The starting design is a 70-residue helical minibinder that rests its second and third helices against the target, the low molecular weight protein-tyrosine-phosphatase YwlE from Eubacteriales. All structures and binding effects here are computed, not measured.

Target sequence: MMQKDNRTIAFVCTGNTCRSPMAEAIFNDMAEKNGVCVRAESFGIATSTGLPVSENSVIACKEIGIDLSGKASTAVADAGIEKYEKFYCMSQSHAKMLIQFFLVQPEKIAVLGISDPYGGDIEVYRHCRDEIVNSVKEILKAYEN

Starting binder sequence: GLREFYEEVKESARKLFNSPLVKNRDDFRKLFVPLVKRFYKMVKEEGLGISHEEKDNVMLDIYEEFAPLL

In silico complex, binder last:
Amino acid sequence: MMQKDNRTIAFVCTGNTCRSPMAEAIFNDMAEKNGVCVRAESFGIATSTGLPVSENSVIACKEIGIDLSGKASTAVADAGIEKYEKFYCMSQSHAKMLIQFFLVQPEKIAVLGISDPYGGDIEVYRHCRDEIVNSVKEILKAYEN
Amino acid sequence: GLREFYEEVKESARKLFNSPLVKNRDDFRKLFVPLVKRFYKMVKEEGLGISHEEKDNVMLDIYEEFAPLL
């Protein structure tokens, strides 16, 4: 049985500038530290590729040692979504949009229920980051060897 | 506000639904996605005070109003 770096999951939100970039980076950091051979990517359902990640997301992740400063958004059309074995949506509306607009099979989708930091200050983003950390810990249990 | 956003999205969706480019539900779906992107950009640029969840739900509701008719 070969261990390959070809298992890829996706974290999904609308813009890919606030929540899902944090989830991607946090997952990859924790997966690496725990020897989990799964890579995360992230994309936005209704965004453009190349938009900067929110400054508050960069700050919140830097506080836990994760550098998002060079990260840019990826639009769903550029993500190549057929490669993902699982989609982790920040909210139920994201899951519904994947199903309805992109015809993703519902069994490939899980909803994390991460609070929307939109319009909030750094404290709101820190709360969001902490929710993401907790959700990623639960996800990693499914991939531990 | 949210009501004005809903009415604008619905009017645009109605125009799309009636377009000769839309012959079936798959055509509507494929052309509705760029519409979502355009409206989300407008909300951000104009500072309309609409949450992410609110605009997501408007798009989903309006899509489900039209798509099953095809």

The binder's R29, F32, V33, V36, L60 and Y63 gather around the target's F101, while its K37 and Y40 reach target loops at T47 and S48, and at T14 and A46, respectively. Along helix 3, H52, D56 and E64 hydrogen-bond to the target's D116, S93 and Q100.

Trial 1 makes the substitution V33P, which sharply reduces predicted binding. V33 lies against the target's F101 and F102, and with proline there is no reliably modelled complex. Proline lacks a backbone amide hydrogen and may distort helix 2.

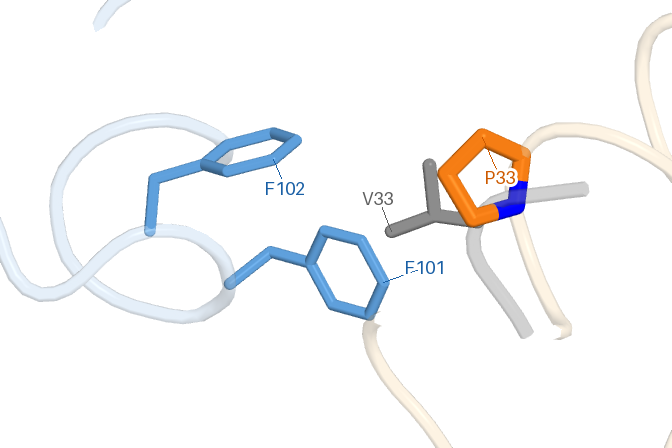
V33P beside target F101 and F102, with the old side chain gray, the new one orange and target residues blue. Here and below, any dashes link polar atoms that lie close in one sampled model; the text counts only contacts that most of the models share.

Trial 2 pairs R3E with H52D, and the running best is predicted to remain the better binder. Position 3, on helix 1, makes no lasting target contact. H52 bonds to the target's D116 and touches Y118; aspartate instead bonds to T14 and forms a salt bridge with R19, but sits near the like-charged D116. Repulsion may outweigh the new bonds in this sequence.

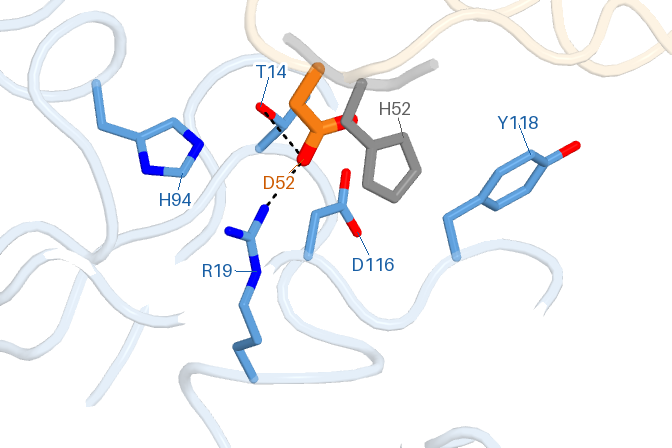
H52D with target T14, R19, D116 and Y118.

In trial 3, the R3E and H52N variant is predicted to associate more readily than the running best. Asparagine gives up packing against the target's D116 and Y118 but keeps the D116 hydrogen bond, without adding charge. E3 stays clear of the target. Since trial 2 shares R3E, asparagine suits position 52 better than aspartate here. Both substitutions are carried forward.

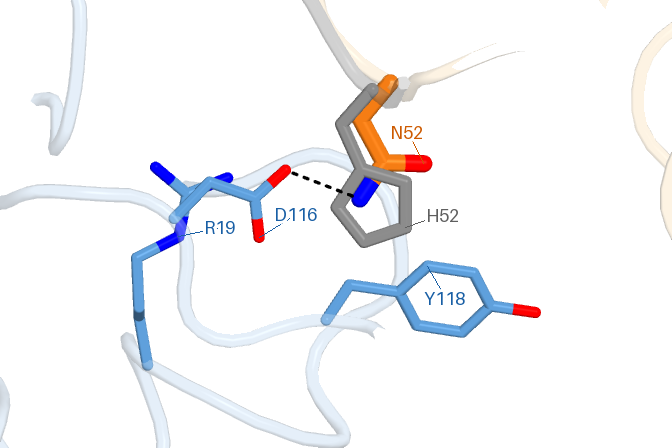
H52N with target R19, D116 and Y118.

Trial 4 combines N52D and D56N, whose joint effect is to boost predicted binding. Position 52 trades its bond to the target's D116 for bonds to T14 and H94 and a salt bridge with R19, though D116 remains close. N56 keeps the aspartate's bonds to target T14 and S93. Binder L60 gains contact with target Q100, and binder V36 eases off target F101. Neutralizing position 56 may make an acid at 52 tolerable, although D56N is not tested alone. Both are kept.

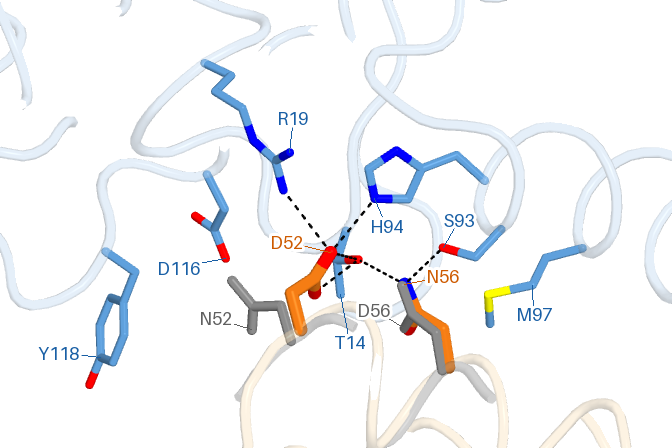
N52D and D56N with target T14, R19, S93, H94 and D116.

Trial 5 introduces E53Q, leaving the running best the far better predicted binder. E53, on helix 3, hydrogen-bonds to the target's S91 and S93, and the variant finds no dependable placement. Glutamine is nearly the same size, which suggests that the carboxylate matters.

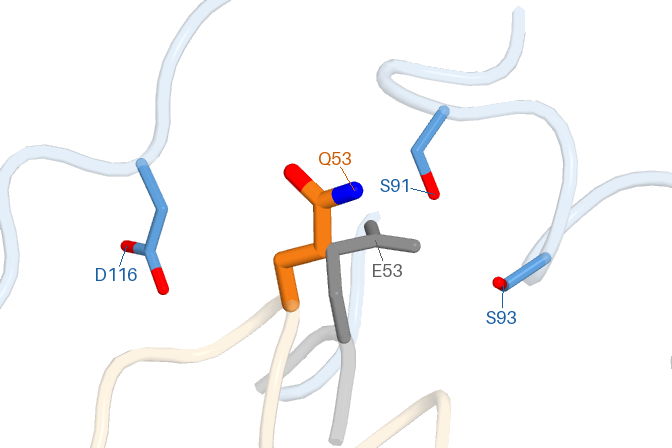
E53Q with target S91, S93 and D116.

In trial 6, the D52Q and M59L variant is expected to associate far less readily than the running best. D52 engages the target's T14, R19 and H94, whereas M59 only grazes its F101. Losing the short acid is a plausible cause, but the new complex is uncertain and neither substitution is isolated.

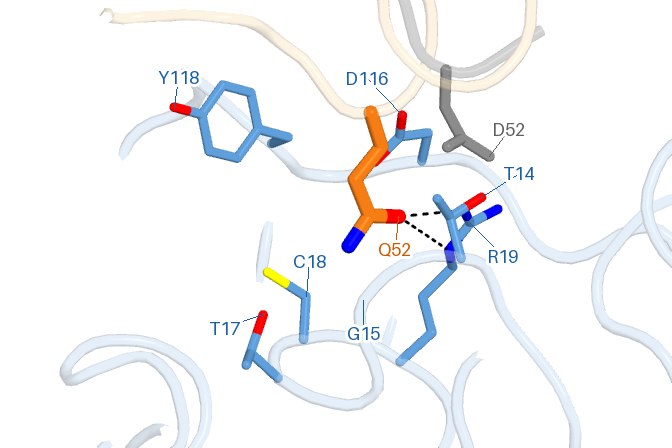
D52Q with target T14, R19, D116 and Y118.

What E53N and E64I do in trial 7 is greatly reduce predicted binding. The glutamates bond to the target's S91 and S93, and to its Q100, respectively. Asparagine may fall short of the serines and isoleucine's side chain cannot hydrogen-bond, though no trustworthy arrangement emerges to show the consequences.

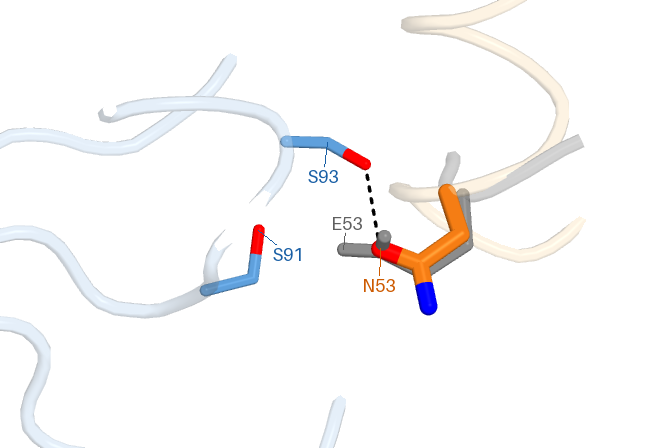
E53N with target S91 and S93.

With R29M in trial 8, the running best is predicted to bind much better than the variant. R29, on helix 2, bonds to the backbone of the target's F101 and lies against F101 and L103. Methionine retains only the F101 packing, and binder V33, Y40 and L60 also lose contacts. The binder's R25 picks up the target's L103 and the backbone of Q100 and F101, apparently without compensating.

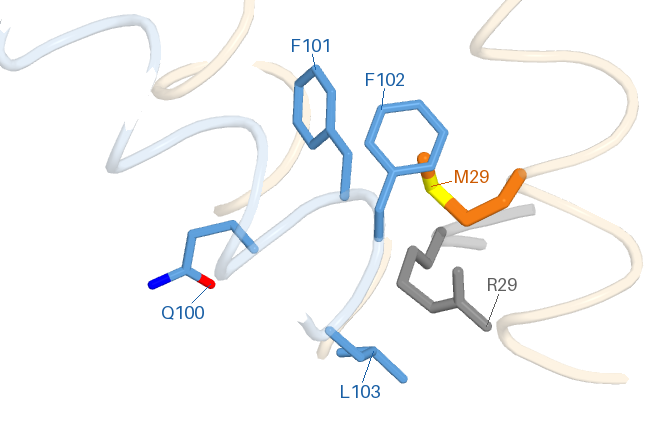
R29M with target Q100, F101 and L103.

In trial 9, the R29Q and Y63F variant is modelled as associating far less readily than the running best. Both original residues flank the target's F101, and the variant has no settled position. Shortening and neutralizing R29 could explain this, but losing the Y63 hydroxyl may contribute.

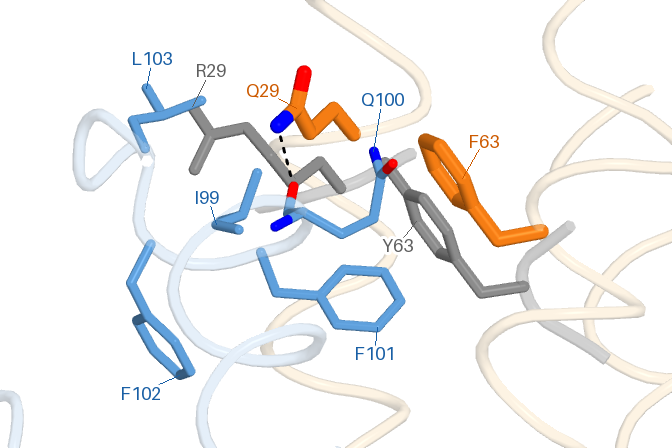
R29Q and Y63F with target Q100, F101 and L103.

Trial 10 applies E53Y and E64K, which together cut predicted binding sharply. A bulky ring replaces the acid bonded to the target's S91 and S93, and a positive charge replaces the one bonded to Q100. The new contacts cannot be assigned reliably.

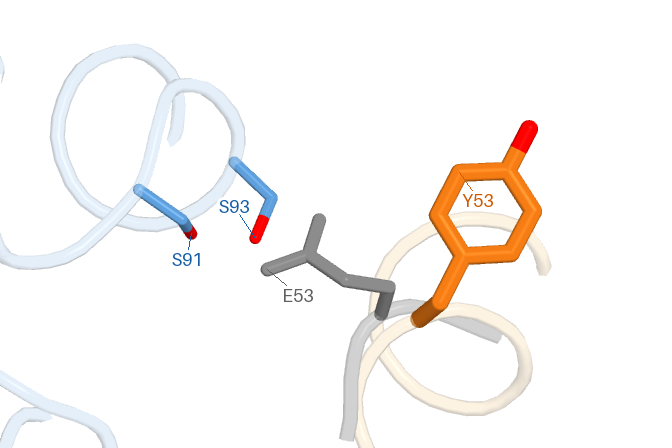
E53Y, laid onto the earlier design's pose, with target S91 and S93.

Trial 11 brings R29I and E64A, and the running best stays far ahead in predicted binding. Neither nonpolar side chain can reproduce the original hydrogen bonds, to the target's F101 backbone and Q100, which may be why no convincing complex forms.

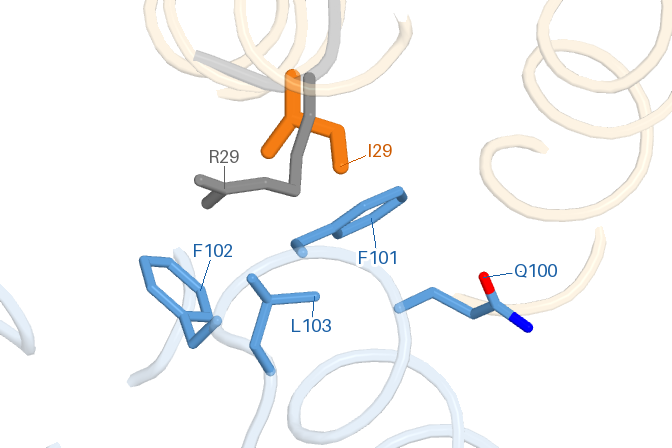
R29I, laid onto the earlier design's pose, with target F101 and L103.

In trial 12, the R29Y and V36T variant is predicted to associate much less readily than the running best. Its placement is unresolved. Tyrosine probably cannot mimic arginine's bond to the target backbone, while threonine adds polarity where V36 brushes the target's nonpolar A46, M97 and F101.

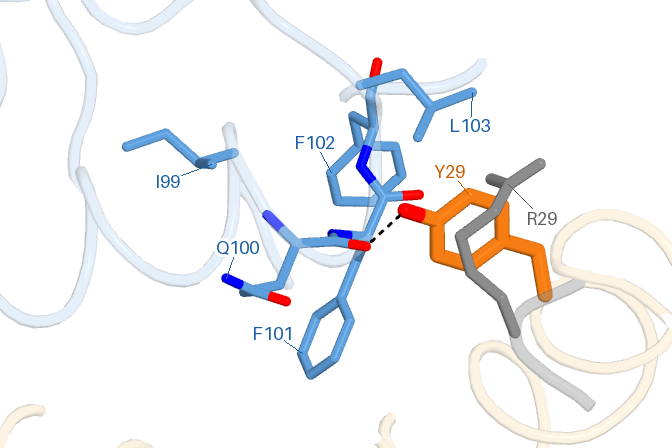
R29Y with target Q100, F101 and L103.

The effect of F32L and D52Y in trial 13 is a large drop in predicted binding. The binder loses an aromatic ring against the target's F101 and the acid paired with its R19. Tyrosine may also crowd the target loop around T14, but the model is too uncertain to say.

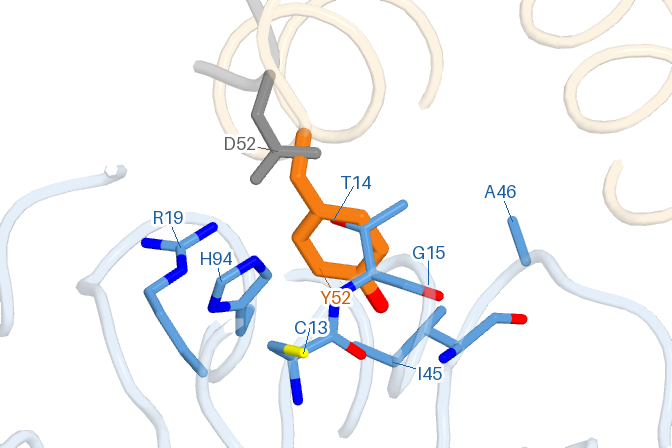
D52Y, laid onto the earlier design's pose, with target T14, R19 and H94.

Trial 14 makes K44R and L60A, and the running best remains much the stronger predicted binder. Position 44 has no persistent target contact before or after. L60 spans the target's S93, K96, M97, Q100 and F101, whereas alanine reaches only K96; binder V33 also loses target F101. Lost hydrophobic packing is the likelier explanation, though L60A is not isolated.

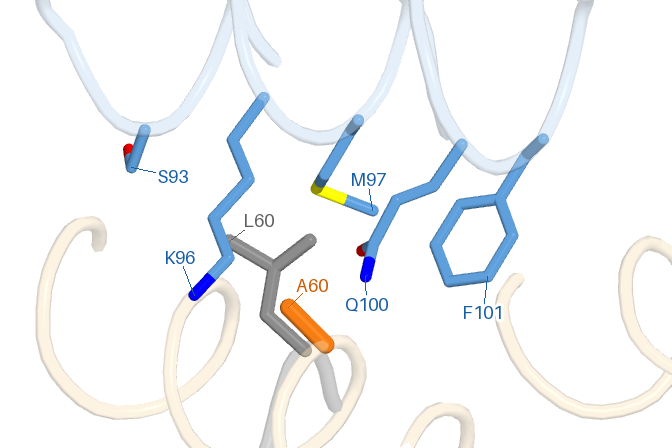
L60A with target S93, K96, M97, Q100 and F101.

In trial 15, the Y40F and E64F variant is expected to associate far less readily than the running best. Y40, which lies against the target's T14, A46 and M97, loses its hydroxyl, and position 64 loses the group that bonds to target Q100. With no clear bound arrangement, the contacts cannot show which matters more.

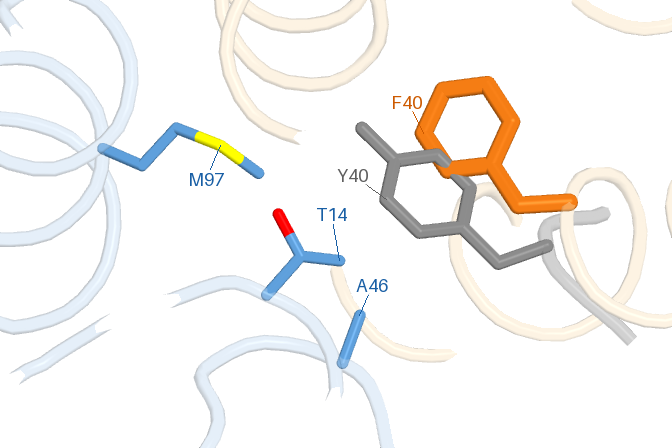
Y40F, laid onto the earlier design's pose, with target T14, A46 and M97.

Trial 16 introduces E53H and Y63H, which greatly weaken predicted binding. Histidines replace the acid bonded to the target's S91 and S93 and the larger ring against its F101, and the binder is no longer placed with confidence. The result fits a need for glutamate at 53, without excluding a role for Y63.

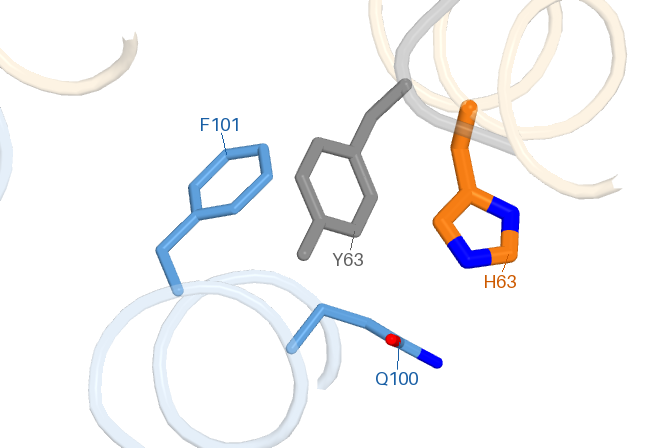
Y63H, laid onto the earlier design's pose, with target Q100 and F101.

With V36L in trial 17, the running best is roughly matched as a predicted binder. Leucine turns valine's glancing contact with the target's M97 and F101 into fuller packing, but binder Y40 loses contact with that methionine. The changes may cancel, and valine stays.

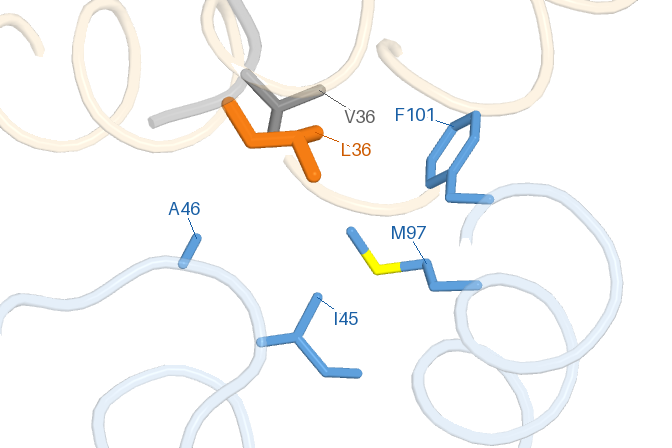
V36L with target A46, M97 and F101.

In trial 18, the K55F variant is predicted to associate more readily than the running best. K55, on helix 3, scarcely reaches the target's T14, whereas phenylalanine covers T14 and A46. Binder Y40 shifts from target M97 to G15 and T47, and binder V36 regains target F101. The added packing appears to outweigh D52's loss of its hydrogen bond to target T14 and salt bridge with R19. K55F is kept.

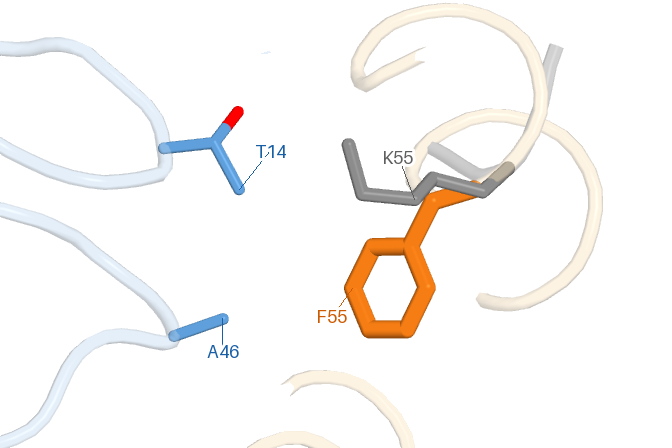
K55F with target T14 and A46.

The best design overall carries R3E, H52D, K55F and D56N. It is predicted to bind far better than the start, with a confidently modelled interface.

Final binder sequence: GLEEFYEEVKESARKLFNSPLVKNRDDFRKLFVPLVKRFYKMVKEEGLGISDEEFNNVMLDIYEEFAPLL

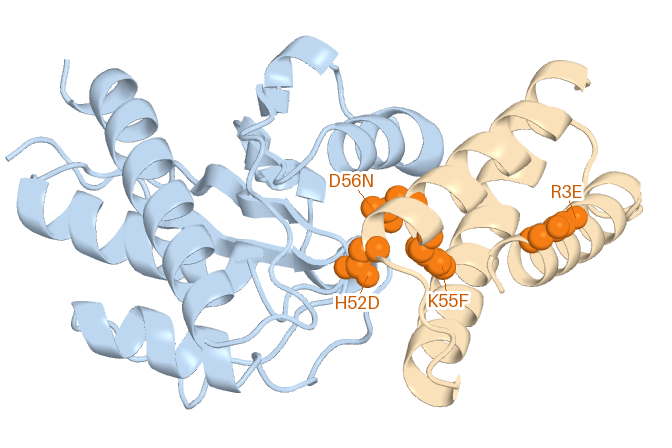
The whole final complex, with the target pale blue, the binder pale orange and side chains that differ from the start as orange spheres.

The predictions favor a binder that surrounds the target's F101 with nonpolar and aromatic side chains: F32, V33, V36, M59, L60 and Y63, with leucine also tolerated at 36. Arginine at binder position 29 adds a bond to that residue's backbone. Aromatic rings at binder positions 40 and 55 suit the target loops around T14 and A46. On helix 3, the favored polar groups are glutamate at 53, for the target's S91 and S93, and aspartate at 52 together with neutral asparagine at 56, which bonds to target T14 and S93.

The predictions argue against proline at binder position 33, replacing R29 or E53, and placing aspartate at 52 while 56 is still acidic. Shrinking L60, putting glutamine or tyrosine at 52, and replacing F32, Y40, Y63 or E64 also look unfavorable, although that evidence comes only from paired substitutions, and E64 makes no steady contact in the final complex.